# Designing a minibinder against a thioesterase

A lone aspartate sat midway along a largely hydrophobic strand of the target, a thioesterase from Ectothiorhodospiraceae. An 86-residue minibinder was modelled against this strand and then mutated. All structures and changes in binding described here were computed, and none was measured.

Target sequence: MARVQLELPTRFRYYTDLQVRVADVNYARHMGNDAVLGFMGEARARFLMTAGIQESHNPDNSGVVITDSVIVYKAEVFFGDRVRVHLEGRDFNKYGCDLVYLMENRDNGKELARGKTGMVFFDYREKRIYRRRRHSKRCFPNITRLQPLPPVAHEVIT

Starting binder: MKQKISLILPAALSSPAEVIRKIRRFVRENRIIPKSIRIRRSKGDGSVVFRADPNGDRFYPEDPEAPAQLFGGKDDGYLIVIIEEI

In silico complex, binder last:
Amino acid sequence: MARVQLELPTRFRYYTDLQVRVADVNYARHMGNDAVLGFMGEARARFLMTAGIQESHNPDNSGVVITDSVIVYKAEVFFGDRVRVHLEGRDFNKYGCDLVYLMENRDNGKELARGKTGMVFFDYREKRIYRRRRHSKRCFPNITRLQPLPPVAHEVIT
Amino acid sequence: MKQKISLILPAALSSPAEVIRKIRRFVRENRIIPKSIRIRRSKGDGSVVFRADPNGDRFYPEDPEAPAQLFGGKDDGYLIVIIEEI
């Protein structure tokens, strides 16, 4: 029996907490697929805002396009649950990166869902993938702010 | 229930042929034995659900009397592909 594998990073440096509200659950008293997607989208928007990035409508017409995403559901989420959404950017290059998500129950650590979102840097004026030209040192604005920071700045010889 | 998975595709960047190819590739690469594959839009009237043939290249509405455009609508949303394993 095959199973979708979604490898998580060894560490998440960013998280945000969300509360499950009545509107987030169906009449079977658990969170529906749309609400899970919404929680990950909210966490993504907050993460991008830490770098001053909106998904669209940035002043310089830069932005991002969310490409294919995968969500793997692990456990039911119920009204009143406190959800922590961890988020980490991975595989950064000149065209974009992946965002990896872990949703967990804040109170007991239970894994609720995993996600992965492709994200490409986009030029909304030209309506194409944002691209550094051969003789330009410009990268997508603020990209370095999204990259994981080292846990501690070390002056280590090893 | 076995594994439940959503594959989320940007509606503006997804033609019918591309969606079918991505679903087939995803199912094959992950060795999924699908019980059902359902597709709907994230924005607009999300009440309309389309089904995809697990072994074929067709999309059809779950309710044939509720016409809605899965493709070619507003370009600011997503197609949500819900895959349930046997």
């Amino acid at each position: 029996m095959a199973r979708v594998q979604l490898e998580l990073p060894t560490r998440f440096r960013y998280y945000t907490d969300l509360q499950v509200r009545v509107a987030d659950v169906n009449y079977a008293r658990h969170m529906g697929n749309d609400a899970v997607l919404g929680f990950m989208g909210e966490a993504r928007a907050r993460f991008l805002m830490t770098a001053g990035i909106q998904e669209s409508h940035n002043p310089d017409n830069s932005g991002v396009v969310i490409t294919d995403s995968v969500i793997v559901y692990k456990a039911e989420v119920f009204f009143g649950d406190r959800v922590r959404v961890h988020l980490e950017g991975r595989d950064f290059n000149k065209y974009g990166c992946d965002l990896v998500y872990l949703m967990e129950n804040r109170d007991n650590g239970k894994e609720l869902a995993r996600g992965k979102t492709g994200m490409v840097f986009f030029d909304y004026r030209e309506k194409r993938i944002y691209r550094r030209r051969r003789h330009s040192k410009r990268c997508f604005p603020n990209i370095t702010r999204l990259q994981p920071l080292p846990p501690v700045a070390h002056e280590v010889i090893t | 229930m076995k594994q439940k998975i959503s594959l989320i595709l940007p509606a503006a960047l997804s033609s019918p042929a591309e969606v079918i190819r991505k679903i087939r590739r995803f199912v094959r690469e992950n060795r999924i034995i699908p019980k059902s594959i359902r597709i709907r839009r994230s924005k607009g009237d999300g009440s309309v659900v389309f089904r995809a043939d697990p072994n074929g290249d067709r999309f059809y509405p779950e309710d044939p009397e509720a016409p809605a455009q899965l493709f070619g609508g507003k370009d600011d949303g997503y197609l949500i592909v819900i895959i349930e394993e046997i």

The binder's first strand paired with the target strand, with Lys4, Ser6 and Ile8 making backbone hydrogen bonds to target Tyr73, Ile71 and Ser69. Binder Lys22 formed a salt bridge with that central aspartate, Asp68, and binder Arg40 formed another with target Asp34. Each mutant was compared with the baseline, meaning the best design so far.

1. Lys4Glu, Ile5Gln and Ile80Leu together made predicted binding far weaker. In the baseline, Lys4 had hydrogen-bonded to target Asn33 and rested against Tyr73, Ile5 had met target Val4, and Ile80 had grazed target Asp34 and Leu37. The mutant could not be placed reliably on the target, so its contacts offered no explanation, and no single mutation could be blamed. All three were dropped.

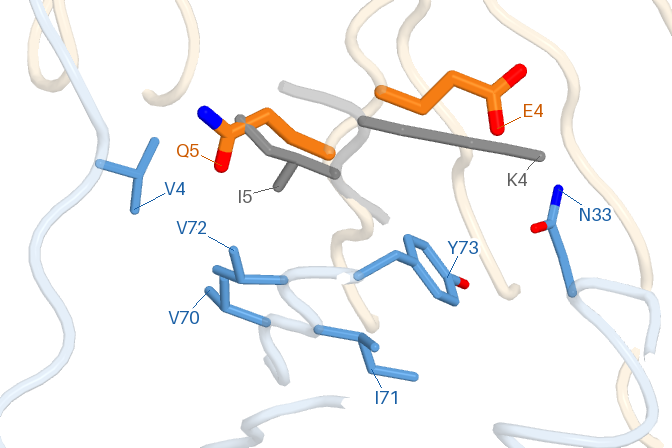
Lys4Glu and Ile5Gln laid onto the earlier pose, with old side chains gray, new ones orange, and target residues, including Val4, Asn33 and Tyr73, blue. Throughout, dashed lines are the polar contacts of just the one model drawn; the description keeps to bonds found in a majority of the models.

2. Ser6Gly, in the first strand, was predicted to impair binding. Glycine kept the backbone bond to target Ile71 but lost serine's hydrogen bond and packing with Tyr73, and binder Lys22 stopped packing against target Asp68. These losses, with nothing gained to offset them, probably accounted for the result. The baseline stood.

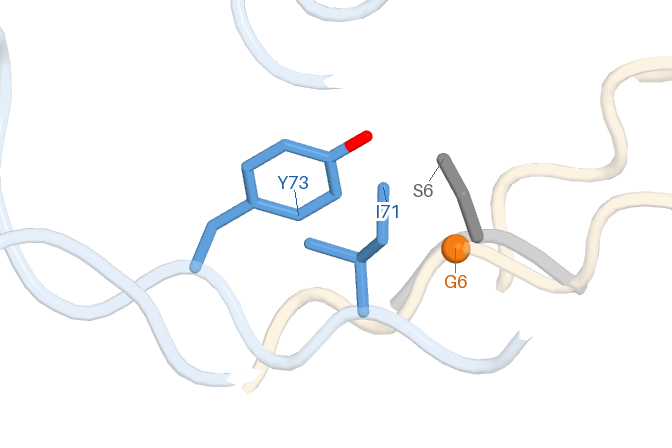
Ser6Gly beside target Ile71 and Tyr73.

3. Tyr78Phe, in the fifth strand, left predicted binding about the same. Tyrosine had only brushed target Arg44 and Ile66, whereas phenylalanine settled against Ile66. Removing the hydroxyl brought no evident benefit despite that contact, and tyrosine stayed.

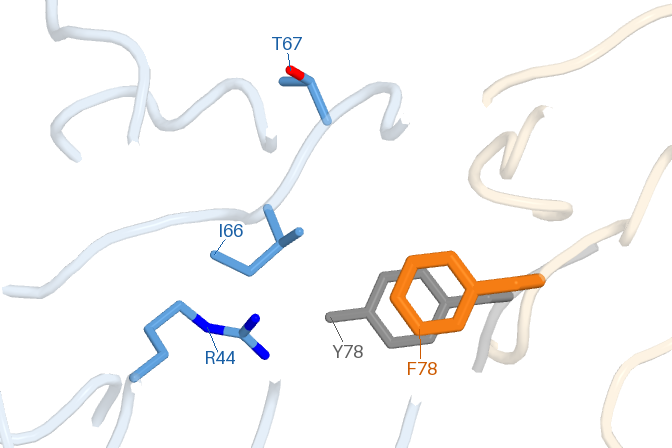
Tyr78Phe with target Arg44, Ile66 and Thr67.

4. With Leu9Tyr, the modelled interaction got stronger. Both side chains lay against target Asp68 from the first strand, but in the mutant, binder Leu7 also met target Val70. An aromatic ring with a polar tip may have suited the charged neighbour better than leucine did, or helped seat the strand. This mutant became the baseline.

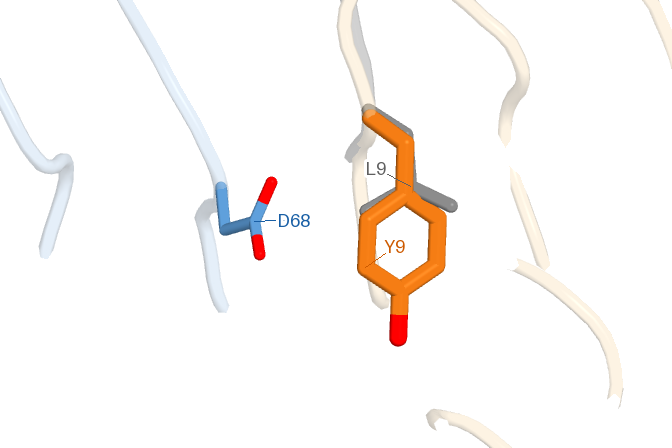
Leu9Tyr next to target Asp68.

5. Lys2Glu was predicted to be tolerated, without any gain. Lysine, in the loop at the binder's N-terminus, had only skimmed target Arg3, and glutamate made no lasting contact. Opposite charges can attract, but no stable pair formed here, and the mutation was not kept.

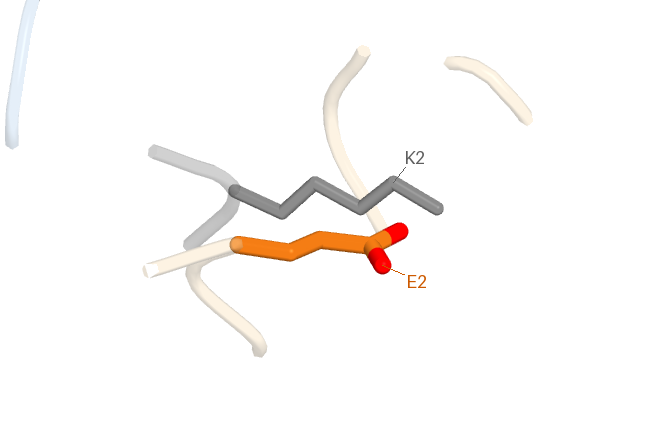
Lys2Glu, with no target residue near enough to draw.

6. Lys4Glu on its own made little difference to predicted binding and was set aside. Like lysine, glutamate hydrogen-bonded to target Asn33 and kept both the backbone bond and the packing with Tyr73. Charge seemed unimportant at this position, which suggested that the first mutant had suffered from Ile5Gln, Ile80Leu or the combination of changes.

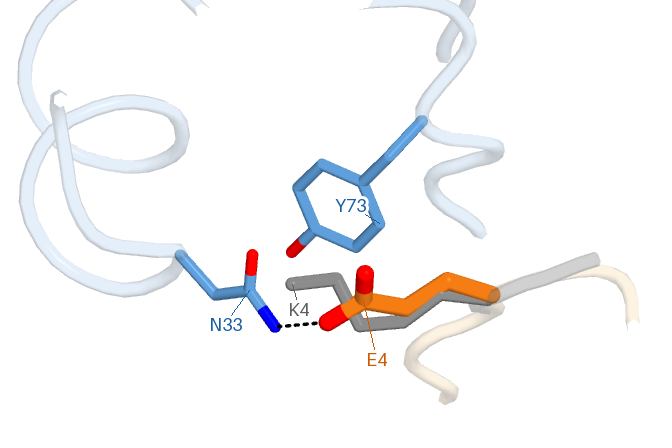
Lys4Glu with target Asn33 and Tyr73.

7. The Lys2Tyr mutant was predicted to bind about as well as the baseline. The ring made the same glancing contact with target Arg3 as lysine had, while binder Tyr78 lost its packing against target Ile66. Position 2 appeared too peripheral to matter much, and lysine remained.

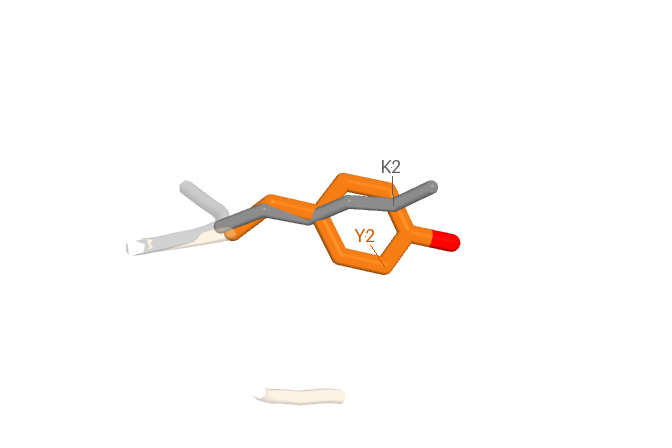
Lys2Tyr, with no target residue within drawing range.

8. Ala12Ile, in the loop after the first strand, was predicted to improve binding. Alanine had made no consistent contact, but isoleucine reached target Phe122 and Lys127. Binder Pro10 and Leu13 gained contacts with target Val65 and Ile129, respectively, and binder Tyr78 hydrogen-bonded to the backbone of target Ile66, although binder Lys4 lost its bond to Asn33. The larger, branched side chain probably anchored the loop on a hydrophobic patch. It was carried forward.

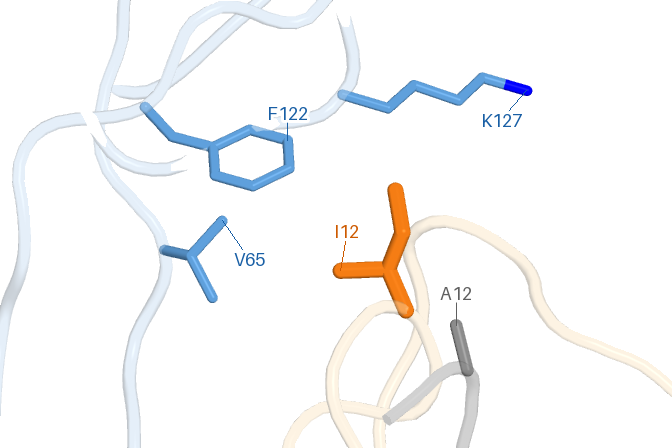
Ala12Ile among target Val65, Phe122 and Lys127.

9. After Lys4Ile, the modelled interaction was essentially unchanged. Isoleucine preserved lysine's backbone bond and packing with target Tyr73. Positive, negative and hydrophobic residues had now all served here, suggesting that backbone pairing mattered more than the side chain. The baseline kept lysine.

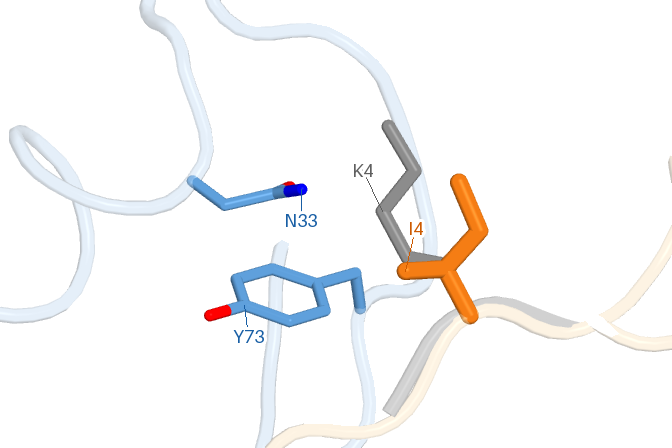
Lys4Ile with target Asn33 and Tyr73.

10. Ser6Gly, Ala11Leu and Glu85Asp were together predicted to be advantageous. Glycine again gave up target Tyr73 while holding the backbone bond to Ile71. Loop position 11 had no stable contact before or after, and the shorter Asp85, in the fifth strand, lost glutamate's salt bridge to target Arg3. The gains lay elsewhere: binder Lys4 regained its bond to target Asn33, Ile5 met target Val72, and Ile12 met target Val65. Contacts at the mutated positions did not explain the result, though the binder may have settled differently. All three entered the baseline, including the glycine that had been unfavorable alone.

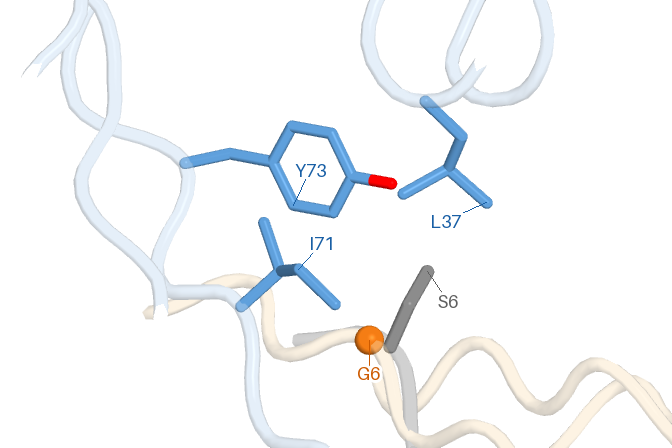
Ser6Gly with target Leu37, Ile71 and Tyr73.

11. Arg40Leu, in the second strand, weakened predicted binding. Arginine's salt bridge to target Asp34 vanished, leucine found no lasting partner, and binder Ile8 lost contact with target Ile71. A shorter, uncharged side chain was presumably a poor match for the acidic residue, so arginine was retained.

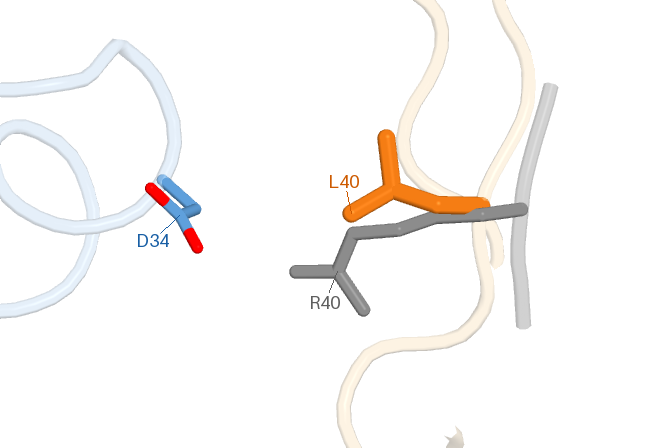
Arg40Leu opposite target Asp34.

12. The mutant combining Tyr9Leu, Arg40His and Asp85Glu was predicted to bind far worse. Leu9 still lay against target Asp68, His40 replaced the salt bridge to target Asp34 with a hydrogen bond and packing, and Glu85 restored the bridge to target Arg3. Binder Leu13 picked up target Thr67, but Ile5, Leu7 and Pro10 lost their respective contacts with target Val72, Val70 and Val65. Giving up Tyr9 and trading arginine for a mostly neutral histidine were plausible causes, though their effects could not be separated. None of the three was kept.

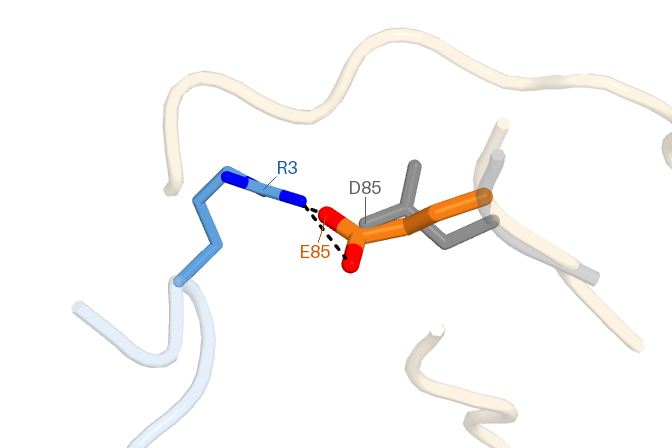
Asp85Glu near target Arg3.

13. Ile8Val, in the first strand, was predicted to be roughly neutral. Valine, one carbon smaller, held on to target Leu37 and Ser69, including the backbone bond to Ser69, but no longer reached Ile71. Binder Tyr78 also let go of target Ile66, while Leu13 gained target Thr67. The position seemed to accept either branched side chain, and isoleucine stayed.

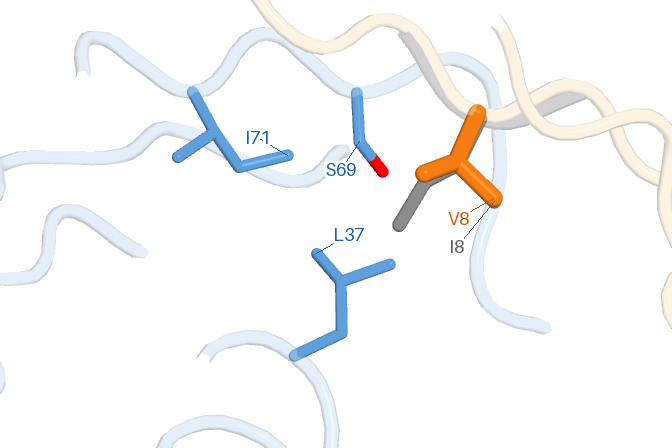
Ile8Val with target Leu37, Ser69 and Ile71.

14. Asp75Glu had no clear effect on predicted binding. Neither acidic side chain engaged the target steadily from this loop. Binder Tyr78 lost its hydrogen bond to the backbone of target Ile66, apparently at little cost, and the baseline was unchanged.

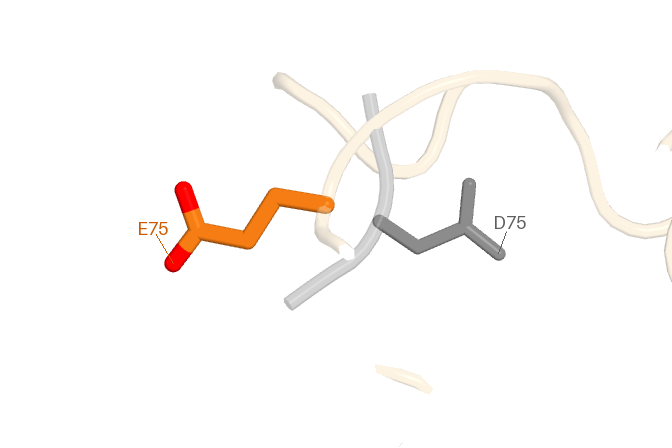
Asp75Glu, with no target residue close enough to show.

15. With Ile8Val, Ser14Tyr and Arg40Lys, predicted binding stayed about level. Val8 again lost target Ile71, Tyr14 gained packing and a hydrogen bond with target Asp68 where the loop's serine had made no regular contact, and Lys40 preserved the salt bridge to target Asp34. Binder Leu13 gained target Thr67, but Ile5 and Lys22 stopped packing against target Val72 and Asp68, and Tyr78 lost its bond to target Ile66. Gains and losses may have cancelled out, and the mutations were not adopted.

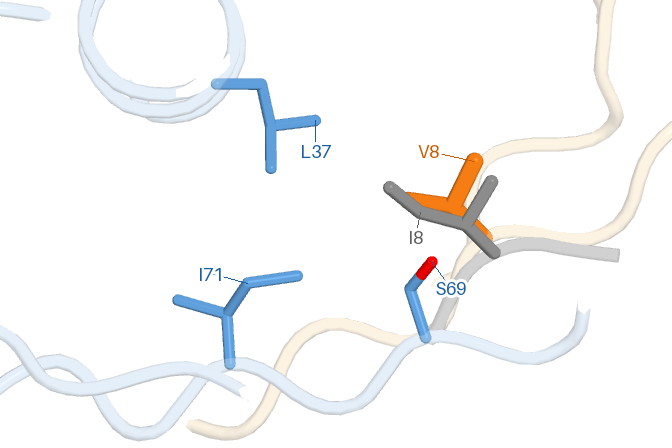
Ile8Val beside target Leu37, Ser69 and Ile71.

The best design was mutant 10, which carried Ser6Gly, Leu9Tyr, Ala11Leu, Ala12Ile and Glu85Asp. It was predicted to bind far better than the starting binder, and its interface was modelled with confidence.

Final binder: MKQKIGLIYPLILSSPAEVIRKIRRFVRENRIIPKSIRIRRSKGDGSVVFRADPNGDRFYPEDPEAPAQLFGGKDDGYLIVIIEDI

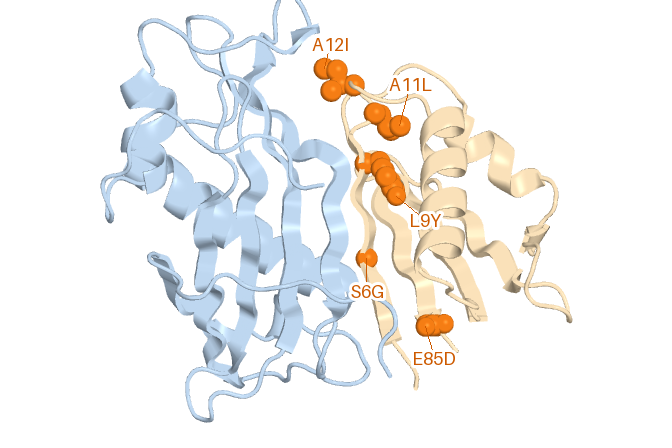
The final complex, with the target pale blue, the binder pale orange, and side chains that differ from the start as orange spheres.

The predictions favored a binder that paired its backbone with target Ser69, Ile71 and Tyr73 through positions 8, 6 and 4. Position 4 accepted varied side chains, and position 8 took isoleucine or valine. Hydrophobic residues flanked this pairing, with binder Ile5, Leu7, Phe26 and Ile32 together covering target Val4, Val70 and Val72.

The clearest predicted preferences were for tyrosine over leucine at position 9 beside target Asp68, a larger hydrophobic residue at 12 against target Phe122, and a positive charge at 40 facing target Asp34. Arginine supplied that charge, and lysine kept the salt bridge in the one combination that included it. The predictions argued against removing this charge, against introducing Ser6Gly alone, and against combining Lys4Glu, Ile5Gln and Ile80Leu, while the mutations tried at positions 2, 75 and 78 offered no gain.